# Designing a minibinder against a YfbK domain-containing protein

The target is a YfbK domain-containing protein from Enterobacteriaceae, and the sequence used may be just one domain.

Target sequence: MCIRDRPSEDMRFRAAVDAYGQKLRGSEYLNNTSWQQIKQWAQKAKVEDPHGYRAELIRLIGLAKDLGLALIHI

Starting minibinder, 73 residues: SRELLEAPRLFMNVLMRYKKGDKKEALKEVKYYKKRVKEMKEEAKKNGDPYVSFFDNVYLAMDDLEKELERNQ

Computed backbone of the complex, before any changes:
């Protein structure tokens, strides 16, 4: 593995995914953080994505906004 | 990993079924999918996967949804 020097970008993507998971579970630590901000954080992480998995996860963050609205009506 | 995509998809599938009014089926599905995501978390721990905490958060989201569905039975 050639990690050379981009651990901050991988860690940045991981932080965005962790925020995604916390917001899915309704964590109060993210009450002031929007789904759009989390999506933007994931998009800004400059990581290689040869299989498109990261792009697909970013798309799922975008869909979570609609599901969050559904939970509001429970 | 594929599980990184699968876990949130399973949760979203339960939410969509609940939104369609299929509360009994959503409850059955969340009980089953919660077990599957717990297995993904355990495998991630064994493999040193950096996303263990994400799987745990999806599990907790499913657990919260299960409790909400049981309260509305």
């Amino acid at each position: 593995m050639c990690i050379r020097d981009r651990p901050s970008e991988d860690m940045r993507f991981r932080a965005a995914v962790d925020a995604y998971g916390q917001k899915l579970r309704g964590s109060e630590y993210l009450n002031n953080t929007s789904w759009q901000q989390i999506k933007q954080w994931a998009q800004k992480a400059k990581v290689e994505d040869p299989h498109g998995y990261r792009a697909e996860l970013i798309r799922l963050i975008g869909l979570a906004k609609d599901l969050g609205l559904a939970l509001i009506h429970i | 990993s594929r599980e990184l995509l699968e876990a949130p998809r399973l949760f979203m599938n339960v939410l969509m079924r609940y939104k369609k009014g299929d509360k009994k089926e959503a409850l059955k599905e969340v009980k089953y999918y919660k077990k599957r995501v717990k297995e993904m978390k355990e495998e991630a721990k064994k493999n040193g996967d950096p996303y263990v905490s994400f799987f745990d958060n999806v599990y907790l989201a499913m657990d919260d949804l299960e409790k909400e569905l049981e309260r509305n039975q």

The site is helical, with target residues such as V17, Y20, L24, L57, L60 and L67 alongside charged R14, R25 and E56. The binder meets it with helix 1, a loop and helix 3. All structures and binding effects here are computed, and none has been tested experimentally.

Each variant is made from and compared with the template, the best design so far. Substitutions and numbered "positions" always belong to the binder.

## 1. Position 51

Q: The binder's loop tyrosine rests against target R14 and V17. What does Y to N at position 51 do?

A: Predicted affinity decreases sharply. No reliable bound arrangement emerges, perhaps because small, polar asparagine cannot replace the ring's broad surface.

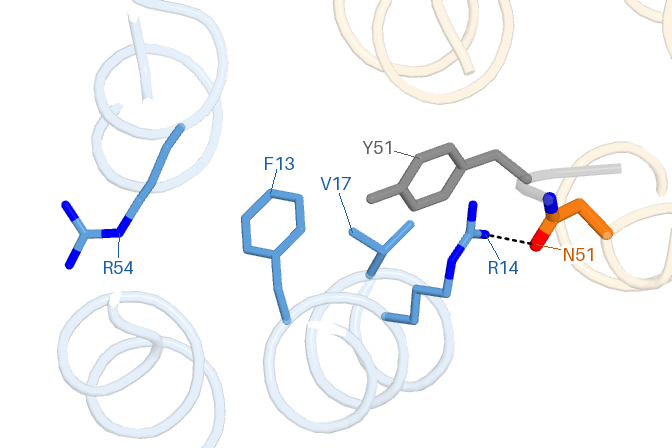
Y to N at position 51, with the old side chain gray, the new one orange and target F13, R14, V17 and R54 blue. These views use one predicted model apiece and draw its polar contacts as dashes; only those that persist from model to model count as bonds in the text.

## 2. Position 11

Q: Phenylalanine in helix 1 contacts target L24. How does F to V at position 11 fare?

A: It comes out behind in the prediction. Valine only grazes L24, and binder E68 loses target I74. The shorter side chain probably leaves space unfilled.

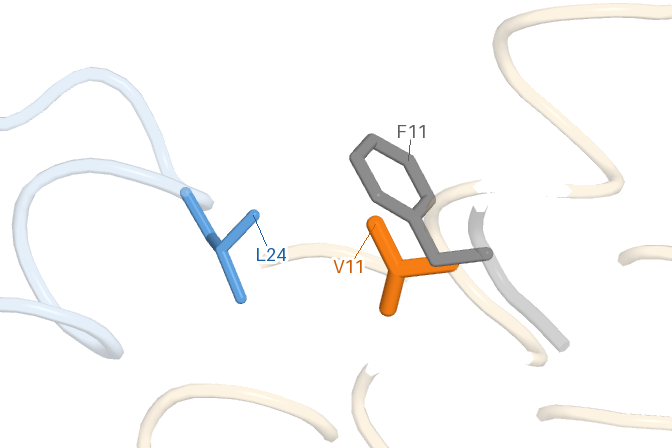
F to V at position 11, beside target L24.

## 3. Position 51

Q: What about Y to I at position 51, replacing the ring against target R14 and V17?

A: The calculation strongly disfavors it. The binder cannot be placed with confidence, suggesting that hydrophobicity alone does not replace tyrosine's flat shape.

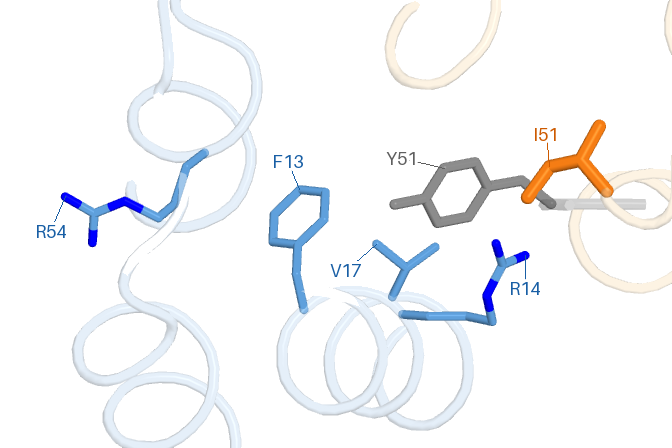
Y to I at position 51, near target F13, R14, V17 and R54.

## 4. Positions 3 and 11

Q: In helix 1, binder E3 has no lasting target contact, while F11 meets target L24. What follows from E to P at position 3 with F to Y at position 11?

A: Predicted affinity increases, and both substitutions enter the template. Tyrosine keeps the L24 contact, and proline has no steady partner. Binder R9 leaves the like-charged target R59, while binder L15 loses target L71. Reduced repulsion may help, but neither substitution can be credited alone.

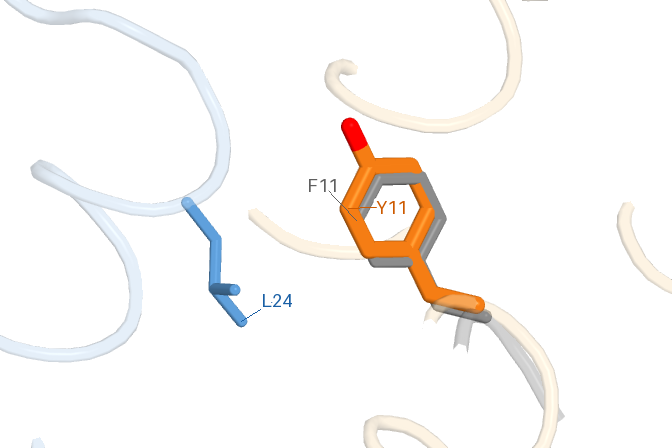
F to Y at position 11, beside target L24.

## 5. Positions 54 and 60

Q: In helix 3, binder F54 covers target V17, Y20 and G21, and binder L60 meets target R25. How do F to L at position 54 and L to W at position 60 fare?

A: The pair is predicted to weaken binding greatly. Leucine loses G21, tryptophan keeps R25, and contacts shift elsewhere. A ring may cover the space over glycine better, though the two effects are not separated.

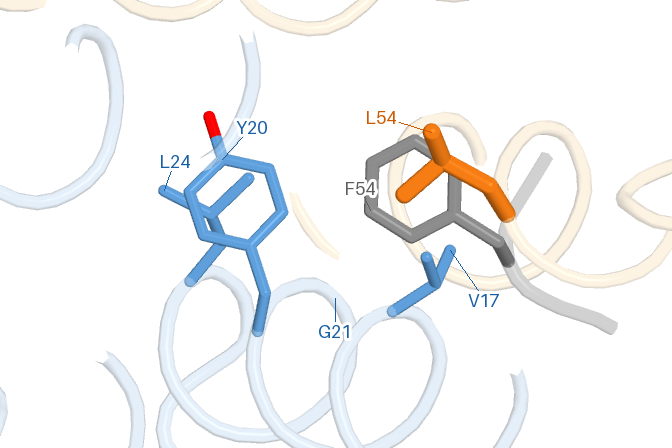
F to L at position 54, with target V17, Y20, G21 and L24.

## 6. Position 8

Q: A helix 1 proline lies against target Y20. What happens with P to V at position 8?

A: The variant falls far behind in the prediction, with no dependable binding geometry. Proline's compact ring may fit against tyrosine in a way branched valine cannot.

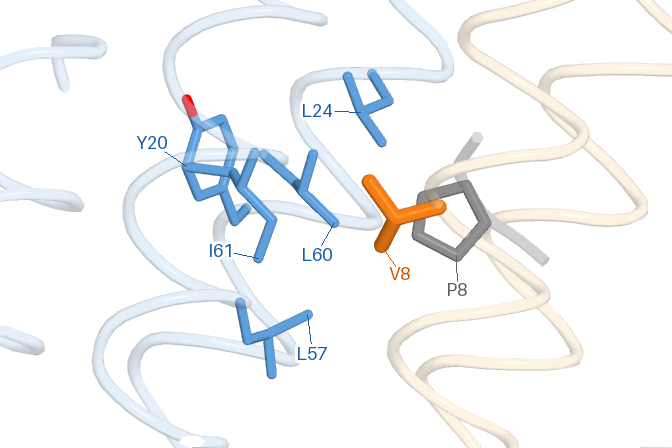
P to V at position 8, near target Y20, L24, L57 and L60.

## 7. Position 60

Q: Leucine in helix 3 touches target R25. What does L to H at position 60 bring?

A: The calculation favors it, and it becomes the template. Histidine still touches R25, while binder M12 loses target L63. These contacts do not explain the gain, although a polar ring may suit arginine's surroundings.

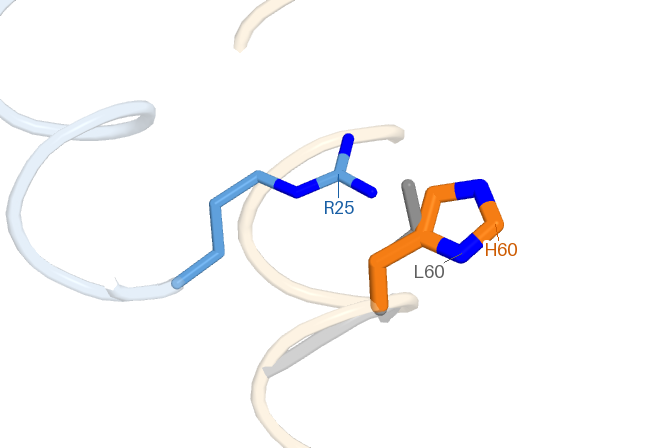
L to H at position 60, beside target R25.

## 8. Position 12

Q: Methionine in helix 1 reaches target Y20 and A64. How does M to L at position 12 compare?

A: Predicted affinity is about the same, so methionine stays. Leucine meets target L63, A64 and L67, apparently trading one hydrophobic fit for another.

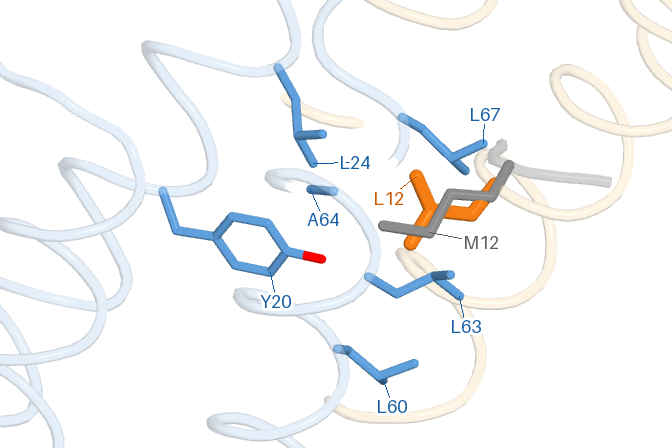
M to L at position 12, among target Y20, L63, A64 and L67.

## 9. Position 8

Q: What does P to I at position 8 do, where proline meets target Y20?

A: Predicted affinity decreases steeply. Isoleucine touches target Y20 and L60, but binder L4 loses target L57 and binder R9 loses target L60. Despite new contacts farther along helix 1, a branched residue again seems to fit poorly here.

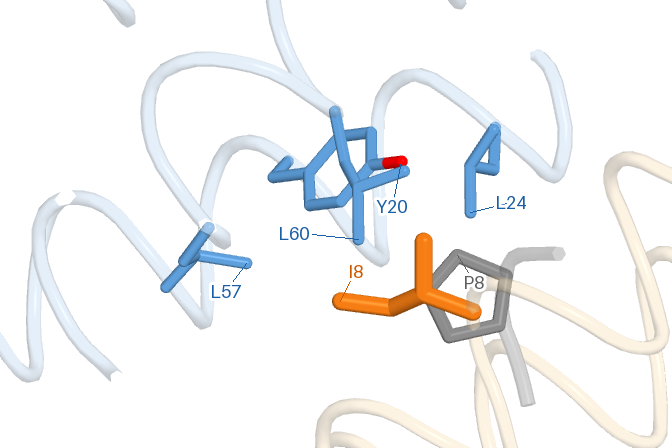
P to I at position 8, with target Y20, L24, L57 and L60.

## 10. Positions 12 and 60

Q: Binder M12 contacts target Y20 and A64, and binder H60 contacts target R25. What comes of M to I at position 12 with H to L at position 60?

A: This variant comes out behind in the prediction. Isoleucine meets target L60, L63 and A64, leucine keeps R25, and binder P8 and F54 both lose target Y20. Undoing the favored histidine could account for the decline, so isoleucine's role is uncertain.

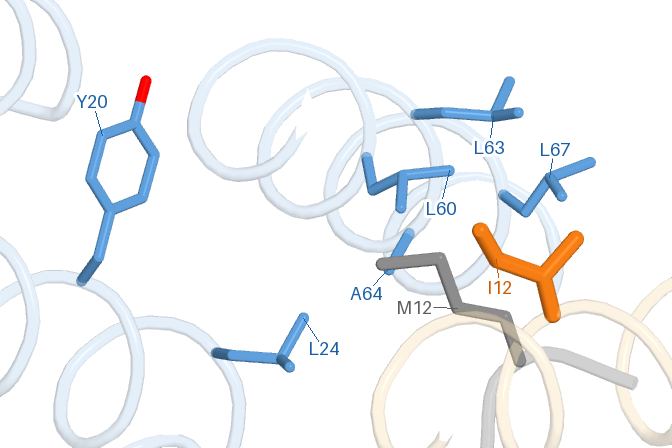
M to I at position 12, among target Y20, L60, L63 and A64.

## 11. Positions 18 and 51

Q: Binder Y18 in helix 1 now lacks a steady partner, while Y51 meets target R14 and V17. How do Y to F at position 18 and Y to Q at position 51 fare?

A: They are heavily disfavored by the calculation. Phenylalanine reaches target I74 and binder D56 forms a salt bridge with target R25, but glutamine only brushes R14. Given the other position 51 variants, losing that ring is the likelier cause.

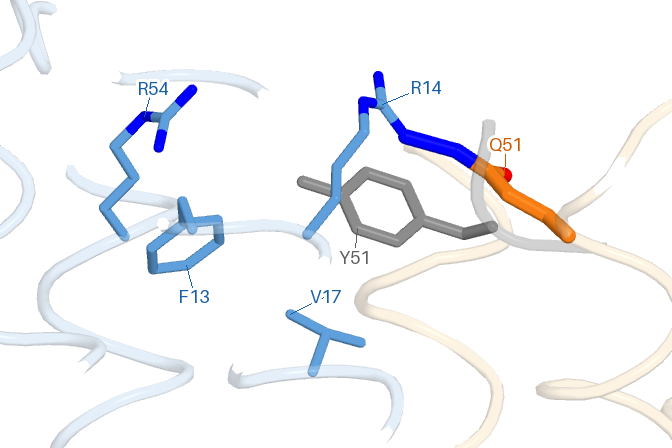
Y to Q at position 51, near target F13, R14, V17 and R54.

## 12. Position 61

Q: Alanine in helix 3 sits against target R25. What does A to D at position 61 do?

A: It is predicted to weaken binding severely, and no convincing complex forms. Aspartate can pair with arginine, but this spot may lack room for a charged group and its surrounding water.

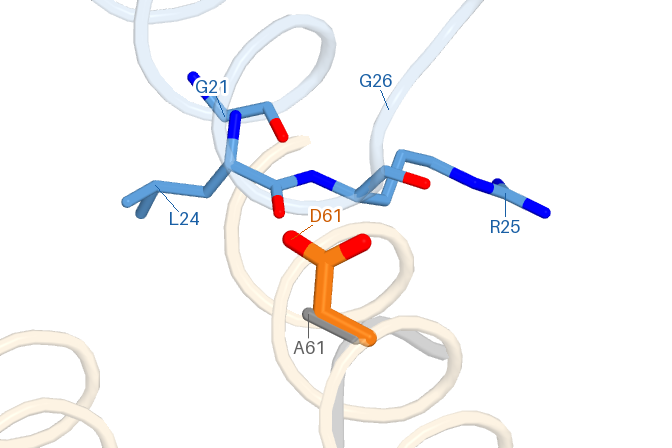
A to D at position 61, overlaid on the earlier design's pose, with target G21, L24, R25 and G26.

## 13. Position 61

Q: And A to E at position 61, giving the residue against target R25 a longer reach?

A: Predicted affinity again decreases greatly, leaving the binder's placement uncertain. Both acids add bulk and charge, so either property could be responsible.

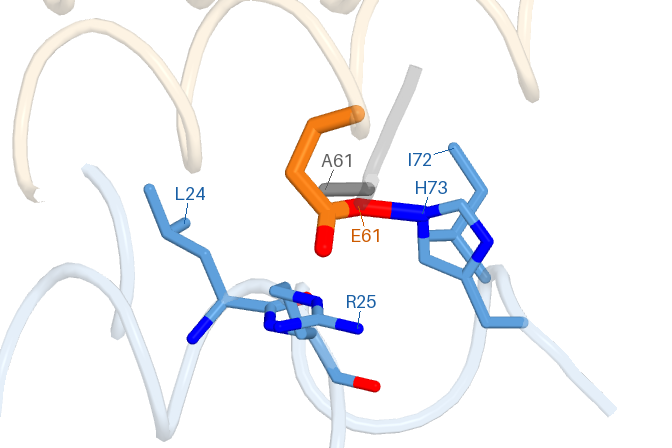
A to E at position 61, near target L24, R25, I72 and H73.

## 14. Positions 18 and 54

Q: Binder Y18 has no stable contact, and F54 covers target V17, Y20 and G21. What follows from Y to F at position 18 with F to H at position 54?

A: The pair comes out far behind in the prediction. Phenylalanine reaches target I74. Histidine touches V17 and hydrogen-bonds to its backbone, but loses Y20 and G21. That bond may not repay the lost nonpolar coverage, though neither substitution is tested alone.

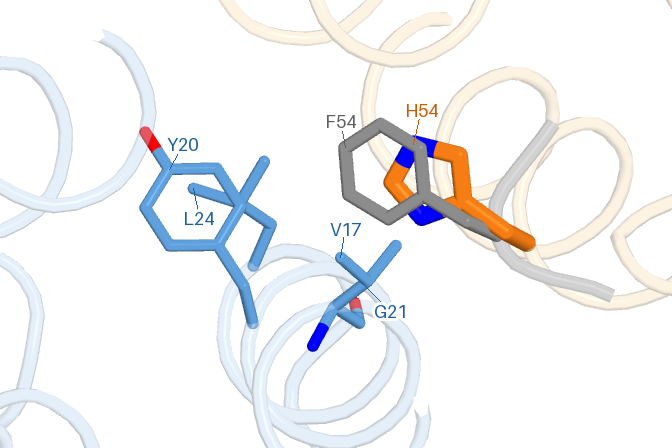
F to H at position 54, with target V17, Y20, G21 and L24.

## 15. Position 11

Q: The template's tyrosine leans on target L24. How does Y to W at position 11 compare?

A: The calculation disfavors it. Tryptophan keeps L24, which binder F54 now also touches, but binder M12 loses target Y20 and A64. The larger ring may disturb its neighbor's fit.

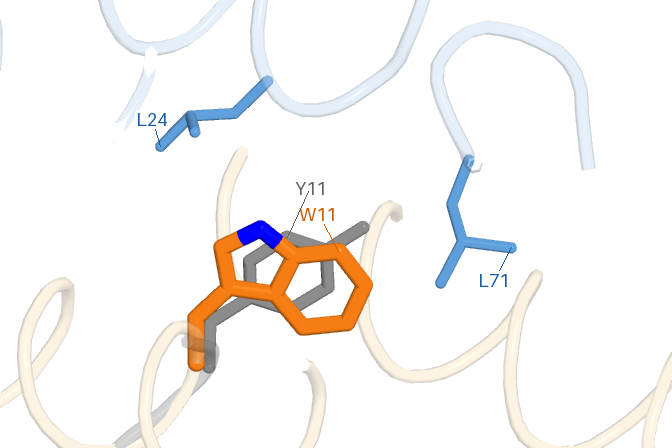
Y to W at position 11, beside target L24 and L71.

## 16. Positions 56 and 64

Q: Two helix 3 aspartates skim target R25. What do D to M at position 56 and D to E at position 64 change?

A: Predicted affinity holds roughly level, and the template stays. Neither new residue keeps a target contact, suggesting these positions are peripheral.

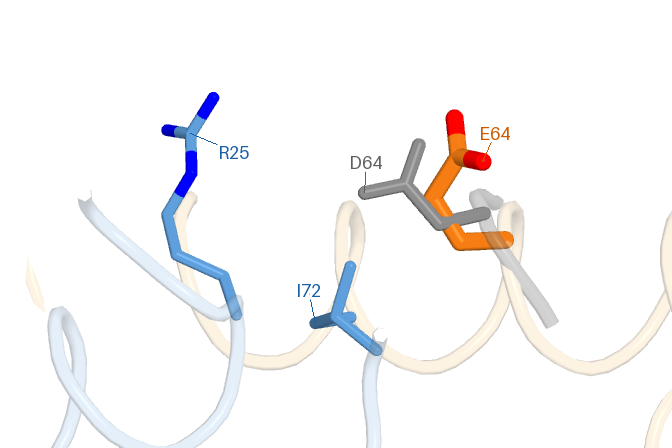
D to E at position 64, with target R25 and I72.

## 17. Position 5

Q: Leucine early in helix 1 contacts target E56 and L57. What happens with L to P at position 5?

A: It is predicted to strengthen binding and joins the template. Proline meets target Y53 and E56. Binder P8 gains target L60, and binder M12 trades target Y20 for L63, while binder S53 loses its hydrogen bond to target D18. Proline is often tolerated near a helix's start and may improve how this one sits.

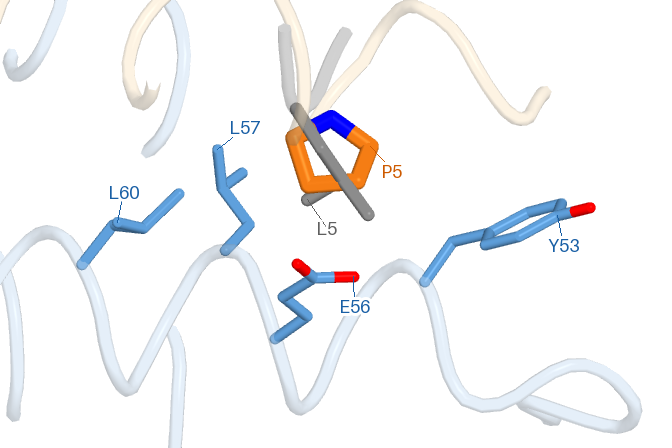
L to P at position 5, with target Y53, E56, L57 and L60.

## 18. Position 19

Q: Lysine in helix 1 lies along target L67 and A70. What does K to W at position 19 do?

A: Predicted affinity decreases. Tryptophan keeps L67 and exchanges A70 for target L69, and binder S53 regains its bond to target D18. Lysine's flexible chain may follow this surface better than a rigid ring.

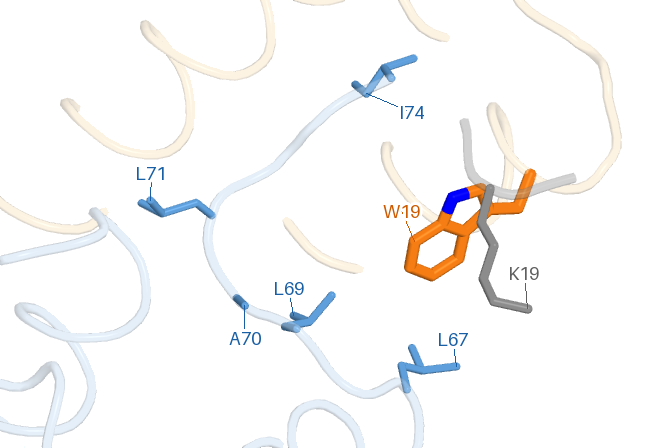
K to W at position 19, near target L67, L69 and A70.

## What this target wants

Variant 17 is the best overall, far ahead of the start in the prediction. It carries E to P at position 3, L to P at position 5, F to Y at position 11 and L to H at position 60.

Final sequence: SRPLPEAPRLYMNVLMRYKKGDKKEALKEVKYYKKRVKEMKEEAKKNGDPYVSFFDNVYHAMDDLEKELERNQ

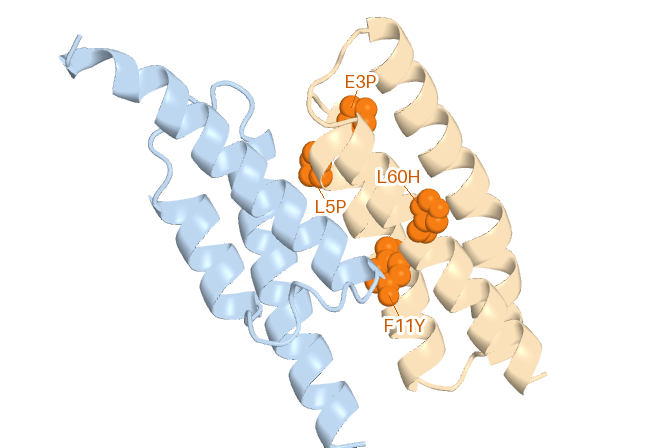
The final complex, with the target pale blue, the binder pale orange and side chains that differ from the start as orange spheres.

Along helix 1, the predictions favor prolines at positions 5 and 8, against target Y53 and Y20 respectively, and a single aromatic ring at position 11, against target L24. Position 12 accepts methionine or leucine, and position 19 prefers lysine to tryptophan. Binder R9 keeps a modeled salt bridge to target E56, though its value is untested.

In the loop and helix 3, they favor tyrosine at position 51 over target R14 and V17, and probably phenylalanine at position 54, which is only varied alongside other substitutions. Beside target R25, they prefer histidine at position 60 and alanine at position 61.

The calculations argue most strongly against removing the ring at position 51, branched residues at position 8 and acids at position 61. Overall, they appear to reward a close fit of shape more than added bulk or a potential charge pair.